# Substitutions in a nanobody directed at a DUF3253 protein

The target is a DUF3253 domain-containing protein from Alphaproteobacteria. The modelled site comprises its N-terminal helix, part of a neighbouring helix and nearby loops.

Target sequence: MSAEEAAILALIDTSHKGRTIDPTQVARAVYQGDQPDGWRRCLPAVRQAAIHLARTGQISIYRKGKPIDPNGFKGVYRLGKPVAMPDIQGAEPDADDGER

Starting nanobody (VHH) sequence: EVQLVESGGGLVQPGGSLRLSCAASGFTISDKVMGWFRQAPGQEREFVAAILVPFIITDYSDSAEGRFTISRDNAKNTVYLQMNSLKPEDTGVYFCARATGYRLRGPYDVWGQGTQVTVSS

The two are predicted to dock like this:
């Protein structure tokens, strides 16, 4: 269990009023240096920790309030508690056809 | 032997303050999630607060937020709960606990014996 993974798991519980947290929260929590924006260097490790936890079902990765596939996503994301119903195995294979 | 021993409970008037202590032995708290729970007579034990000790990552129940503060002193291997603006509904036995993993809401596997807090005029 990495420091980033531990921090993610702890921080998703602090969002009892909100459903997701920002990866920058995690990076700032684990950064132990004294540079004002040094926490940015933690962001790649936070992303890898998030992917690993999501692949093992311990969290979900979210975009625009919806859980997404942790494999191959790009861009802005958030972290939150795992959801059973929108898990990939439970989602319809072509659910995105309903974008209309 | 792993043990948690709570202290600092007592009788206090509404609006008053108490500071609870939880001394850990048999393990170091420095990389653990530690929590406080409470139980009123006839009620289920309920979550109050938790901290992931190596970082400043904390969480509180809705009833505790804004009034209670969880903290730690790694050198004393001790976790604290500062309780301010106490209300009669805060009455109960307060338990310190250690989580099995890194989730602040649990599960918890090591429990102290509890310390009684009574808020009454």
């Amino acid at each position: 269990m990495s420091a980033e993974e531990a921090a993610i798991l702890a921080l998703i519980d602090t969002s009892h009023k909100g459903r997701t947290i920002d990866p920058t929260q995690v990076a700032r929590a684990v950064y132990q240096g004294d540079q004002p924006d040094g926490w940015r260097r933690c962001l790649p490790a936070v992303r890898q920790a998030a992917i690993h936890l999501a692949r093992t079902g311990q969290i979900s990765i979210y975009r625009k309030g919806k859980p997404i596939d942790p494999n191959g996503f790009k861009g802005v994301y958030r972290l939150g508690k795992p959801v059973a119903m929108p898990d990939i195995q439970g989602a319809e294979p072509d659910a995105d056809d309903g974008e209309r | 032997e792993v043990q948690l021993v709570e202290s600092g409970g007592g009788l206090v008037q509404p609006g008053g303050s108490l500071r609870l202590s939880c001394a850990a032995s048999g393990f170091t708290i420095s990389d653990k999630v530690m929590g406080w729970f409470r139980q009123a007579p006839g009620q289920e034990r309920e979550f109050v607060a938790a901290i992931l000790v190596p970082f400043i990552i904390t969480d509180y129940s809705d009833s505790a937020e804004g009034r209670f503060t969880i903290s730690r002193d790694n050198a004393k291997n001790t976790v604290y709960l500062q309780m301010n603006s106490l209300k009669p509904e805060d009455t109960g036995v307060y338990f310190c606990a250690r989580a099995t993993g890194y989730r602040l809401r649990g599960p918890y596997d090591v429990w102290g014996q509890g310390t009684q807090v009574t808020v009454s005029s």

All structures and binding effects described here are computed predictions, not experimental measurements. Numbering is sequential along each chain and follows no antibody scheme.

Initially, the binder's CDR2 loop covers an alanine-rich target surface, while CDR3 lies along the N-terminal helix as far as target Asp13. Each trial modifies the baseline, meaning the best design so far, and substitutions carry forward only where stated.

## 1. D59Y

D59Y in CDR2 weakens predicted binding. Asp59 rests against target Thr14, where a bulky ring may fit poorly, but the variant cannot be placed reliably enough to tell.

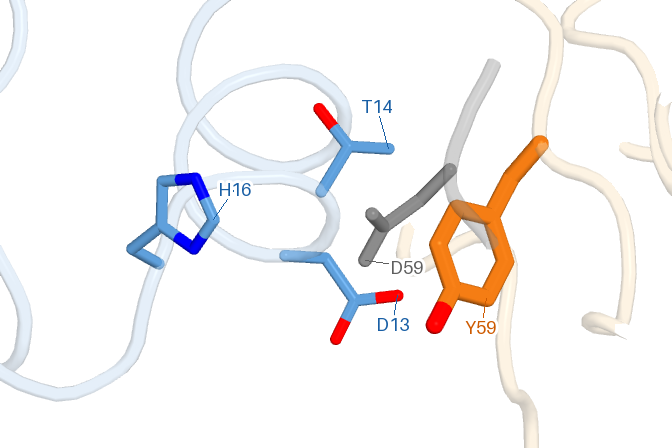
D59Y, with the old side chain in gray, the new one in orange and target Asp13, Thr14 and His16 in blue. The close-ups each come from a single predicted structure, whose polar contacts are dashed; the description keeps to bonds found in a majority of the models.

## 2. L52I

With L52I in CDR2, predicted affinity decreases sharply. Leu52 lies over target Ala6 and Ala10, and the variant's binding geometry is uncertain. Isoleucine is similarly hydrophobic but branches nearer the backbone, suggesting that shape matters against these small residues.

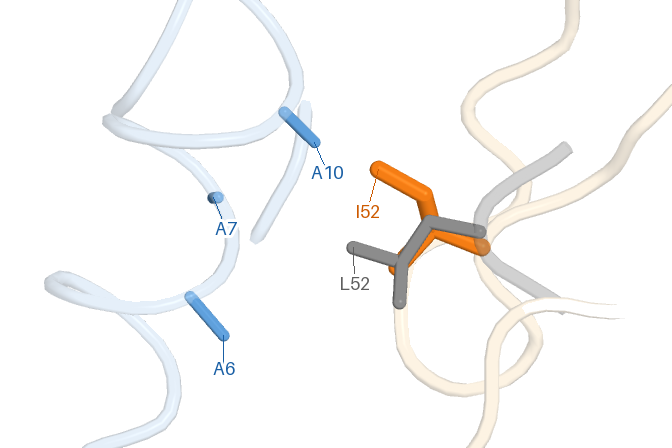
L52I with target Ala6, Ala7 and Ala10.

## 3. Y102D

Y102D in CDR3 reduces predicted binding. Tyr102 contacts target Met1, Ala6 and Leu9 and shares a main-chain hydrogen bond with Ala10. No dependable complex emerges with aspartate, whose charge may be costly beside this nonpolar patch.

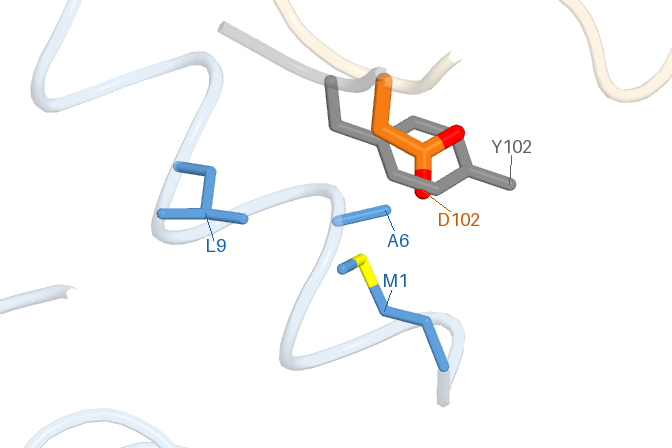
Y102D with target Met1, Ala6 and Leu9.

## 4. L52R

L52R makes the modelled interaction much weaker. A long, charged side chain replaces the leucine covering target Ala6 and Ala10, whose methyl groups cannot offset a charge. The variant's placement is unresolved, but both substitutions here point to a snug hydrophobic fit.

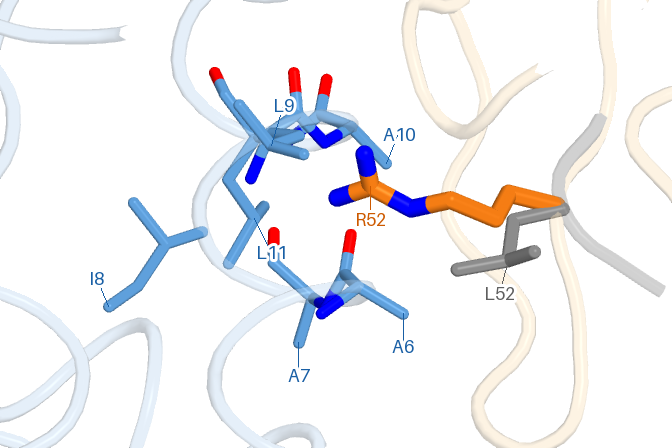
L52R superposed on the baseline's pose, with target residues Ala6 through Leu11.

## 5. R103N

After R103N in CDR3, predicted binding is far weaker. Arg103 runs along target Leu9 and Ile12 and forms a salt bridge with Asp13. Asparagine lacks both its reach and its charge, a plausible cause, although the new contacts cannot be assigned.

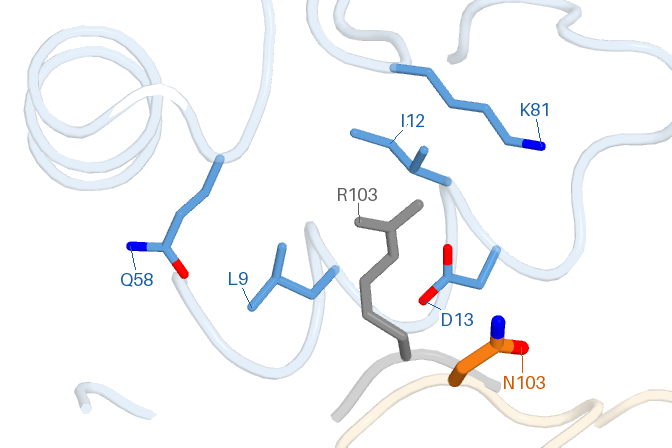
R103N with target Leu9, Ile12, Asp13, Gln58 and Lys81.

## 6. R105Y

R105Y in CDR3 improves predicted binding and enters the baseline. Both residues lie against target Asp13 and hydrogen-bond to it through their backbone, so the contacts do not explain the gain.

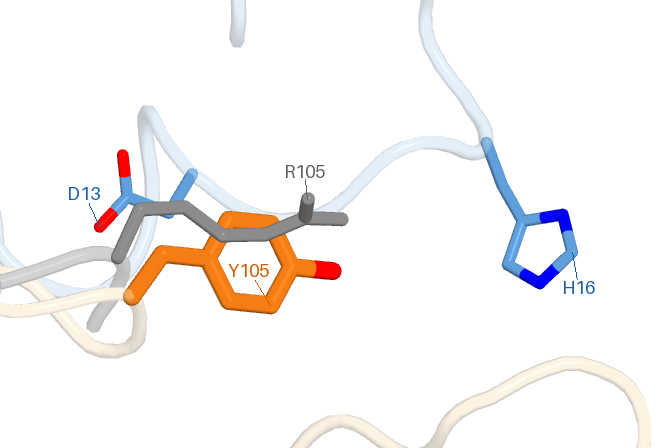
R105Y with target Asp13 and His16.

## 7. Y102L

With Y102L, predicted affinity decreases. Leucine still meets target Met1 and Ala6 but loses Leu9 and the hydrogen bond with Ala10. Binder Ile57 also parts from target Ala29, and binder Arg103 loses its packing against Ile12 and Asp13, suggesting a wider disturbance.

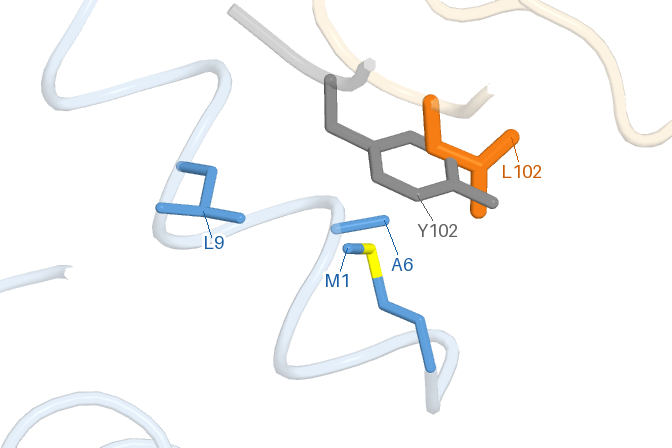
Y102L with target Met1, Ala6 and Leu9.

## 8. P54V

P54V in CDR2 makes predicted binding much stronger and is retained. Proline has no persistent target contact, and valine only grazes target Gln32. That seems too little to explain the gain; removing proline's backbone constraint may instead let the loop settle better.

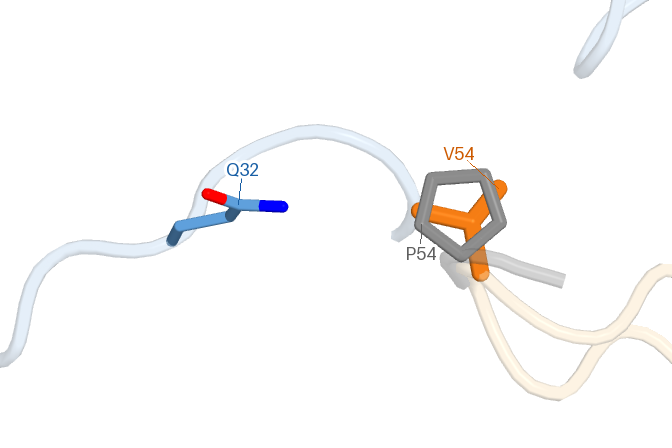
P54V with target Gln32.

## 9. F55I

F55I in CDR2 greatly reduces predicted binding. Phe55 spans target Ala3, Ala7 and Val30, whereas isoleucine reaches only Ala7. The broad ring apparently bridges the two helices in a way the smaller side chain cannot.

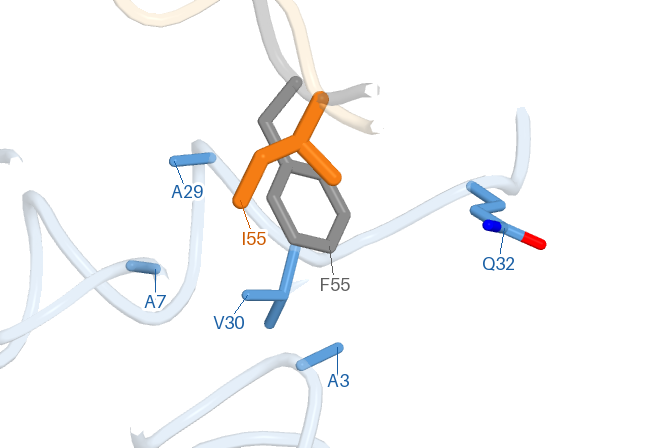
F55I with target Ala3, Ala7, Ala29, Val30 and Gln32.

## 10. Y102S

Y102S leaves predicted binding essentially unchanged, and tyrosine stays. Serine keeps target Ala6 and Leu9 but loses Met1 and the Ala10 hydrogen bond. Binder Tyr105 loses its hydrogen bond to target Asp13, while binder Arg103 leaves both Ile12 and the like-charged Lys81 of the target. Reduced repulsion might offset these losses; in any case, a ring at 102 appears dispensable.

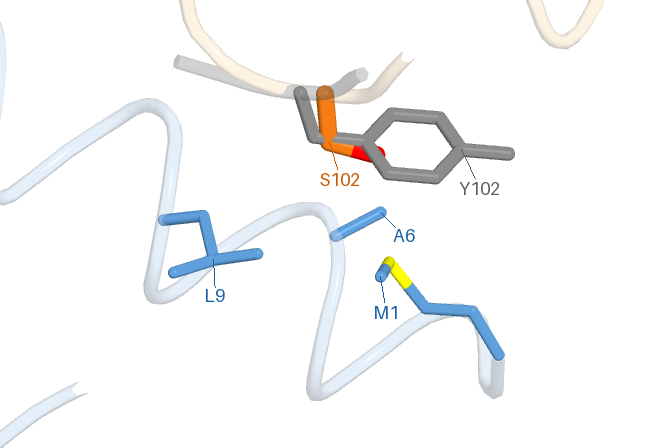
Y102S with target Met1, Ala6 and Leu9.

## 11. L104Y

With L104Y in CDR3, the modelled interaction gets weaker. Tyrosine preserves leucine's contacts with target Ala10 and Asp13, and binder Asp59 gains target His16. However, binder Ile57 and Tyr102 lose their interactions with Ala10, and Arg103 loses target Ile12. The larger ring may displace its neighbours.

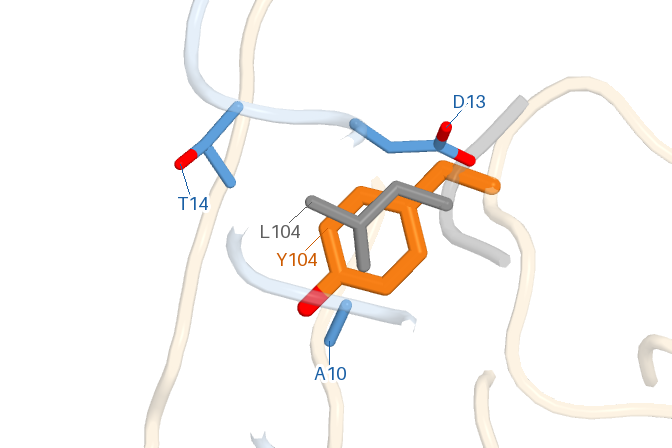
L104Y with target Ala10, Asp13 and Thr14.

## 12. V54H

V54H decreases predicted affinity. Valine's glancing contact with target Gln32 disappears, and histidine finds no lasting partner. A compact nonpolar residue may suit this loop better, though so faint a contact explains little.

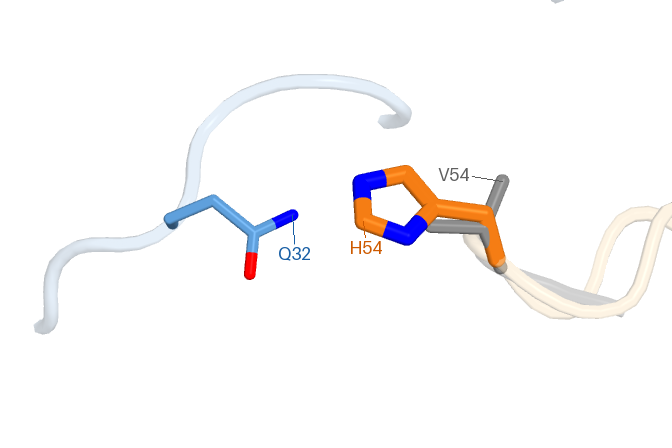
V54H with target Gln32.

## 13. Y102F, L104F and Y105R

Together, Y102F, L104F and the reversion Y105R make predicted binding much weaker. Phe102 keeps tyrosine's contacts, Phe104 adds target Thr14, and Arg105 retains only its backbone hydrogen bond to Asp13. Binder Arg103 moves from target Ile12 and Lys81 to hydrogen-bond with the Gln58 backbone, and binder Ile57 loses Ala10. The lost packing resembles that with L104Y, but no single substitution can be blamed.

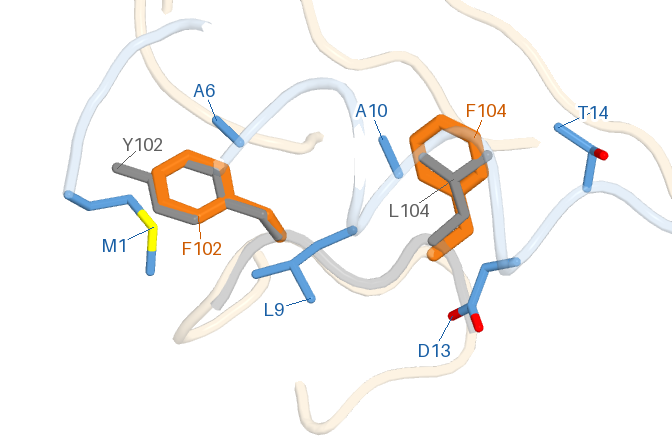
Y102F and L104F with target Met1, Ala6, Leu9, Ala10, Asp13 and Thr14.

## 14. S30R, T58I and P107E

With S30R in CDR1, T58I in CDR2 and P107E in CDR3, predicted affinity increases, and all three join the baseline. Before and after, position 58 only brushes target Thr14, while 30 and 107 make no sustained target contact. The contacts reveal neither the cause nor the substitution responsible.

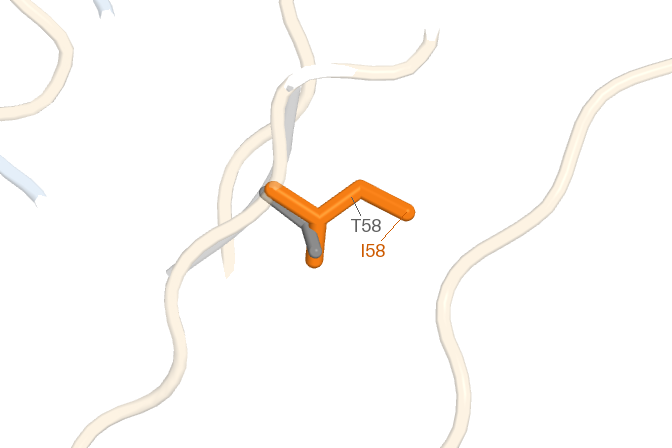
Close-up of T58I, with no target residue near enough to be drawn.

## 15. F55I

Repeated on the updated baseline, F55I reduces predicted binding. Phe55 now contacts target Ala29 as well as Ala3, Ala7 and Val30. Isoleucine again keeps only Ala7, giving up this position's hold on the neighbouring helix.

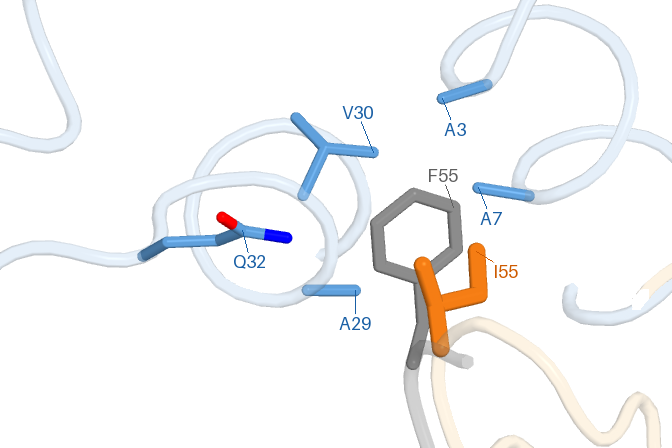
F55I with target Ala3, Ala7, Ala29, Val30 and Gln32.

## 16. F55I, Y102H and L104F

Combining F55I, Y102H and L104F makes the modelled interaction far weaker. All three original residues contact the target's N-terminal helix, and the variant has no trustworthy bound arrangement. F55I is unfavourable alone, but its share here is unknown.

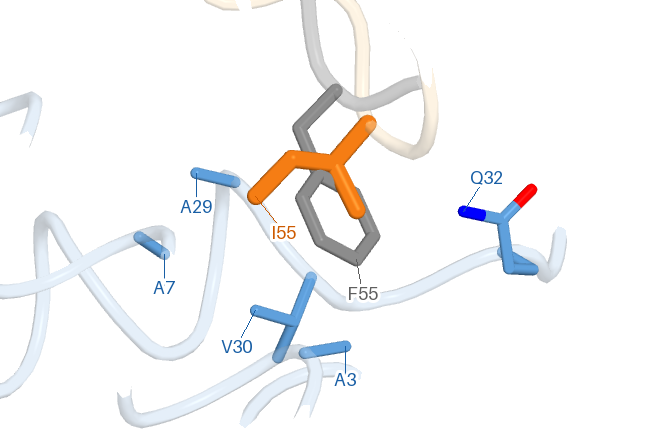
F55I from the combined variant, with target Ala3, Ala7, Ala29, Val30 and Gln32.

## 17. R103Y

R103Y sharply decreases predicted affinity. Tyrosine keeps target Leu9, Ile12 and Asp13, lies against Lys81 without charge repulsion and hydrogen-bonds to the Gln58 backbone. The Asp13 salt bridge is lost, however. Together with R103N, this suggests that the charge pair outweighs additional neutral contacts.

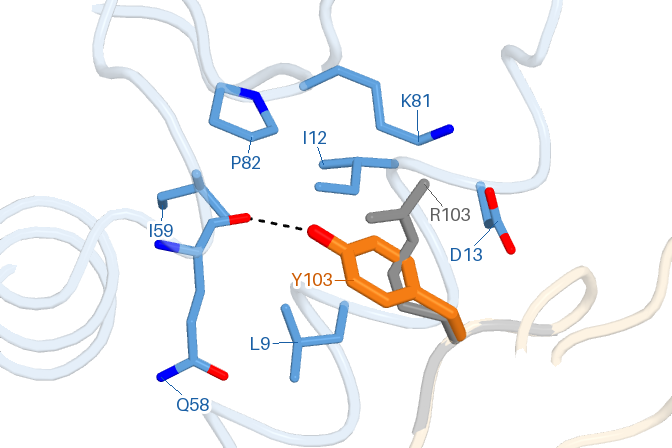
R103Y with nearby target residues including Leu9, Ile12, Asp13, Gln58 and Lys81.

## 18. F55V

With F55V, predicted binding is greatly reduced. Valine retains target Val30 but loses Ala3, Ala7 and Ala29. Isoleucine and valine thus each keep a different helix, supporting the inference that the ring serves to span both.

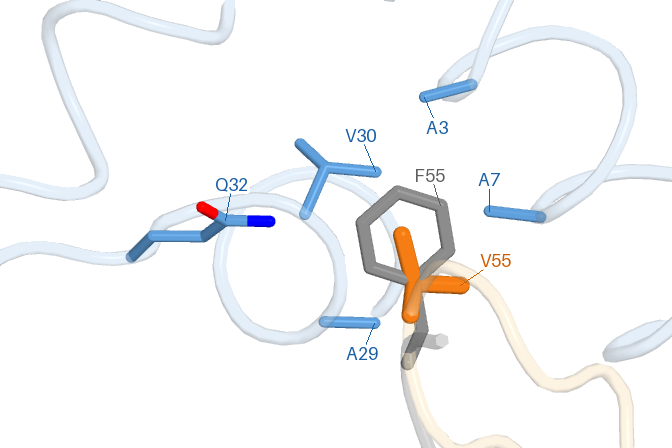
F55V with target Ala3, Ala7, Ala29, Val30 and Gln32.

## 19. M34I, I56G and Y105R

M34I in CDR1, I56G in CDR2 and Y105R in CDR3 leave predicted binding about the same and are not adopted. Positions 34 and 56 have no stable target contact in either form. Arg105 preserves the interactions with target Asp13, and binder Arg103 no longer sits near target Lys81. Given trial 6, opposing effects may cancel.

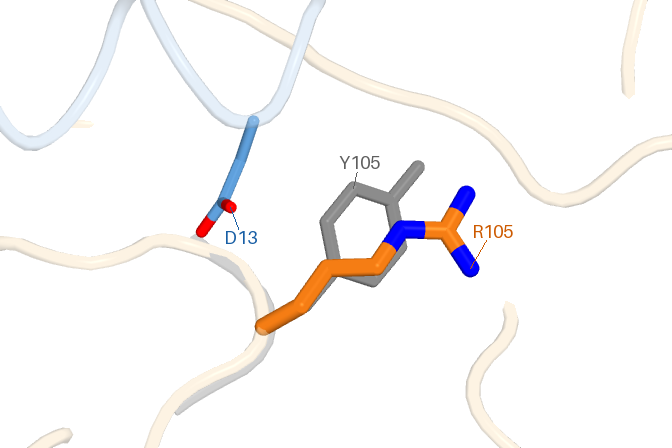
Y105R with target Asp13.

## Final design

The best design carries S30R, P54V, T58I, R105Y and P107E. Its predicted binding is far stronger than that of the starting nanobody, and its interface is modelled with confidence.

Final sequence: EVQLVESGGGLVQPGGSLRLSCAASGFTIRDKVMGWFRQAPGQEREFVAAILVVFIIIDYSDSAEGRFTISRDNAKNTVYLQMNSLKPEDTGVYFCARATGYRLYGEYDVWGQGTQVTVSS

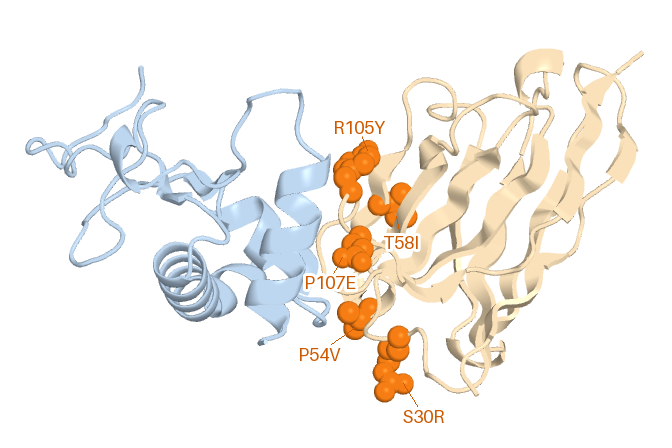
The final complex, with the target in pale blue, the binder in pale orange and side chains that differ from the start as orange spheres.

## What the target wants from a binder

The predictions favour closely fitted hydrophobic side chains in CDR2: Leu52 over target Ala6 and Ala10, and the Phe55 ring across both helices. Binder Ile57 also contacts both helices but is untested. Valine is preferred to proline or histidine at 54, possibly through loop shape, and aspartate to tyrosine at 59.

In CDR3, they favour a cluster around target Asp13, with a salt bridge from Arg103 and backbone hydrogen bonds from Leu104 and Tyr105. Position 102 accepts tyrosine or serine, both of which contact target Leu9. Binder Arg30, Ile58 and Glu107 are supported only as a group.

The models argue against isoleucine or arginine at 52, smaller branched residues at 55, aspartate or leucine at 102, neutral replacements at 103 and aromatic bulk at 104.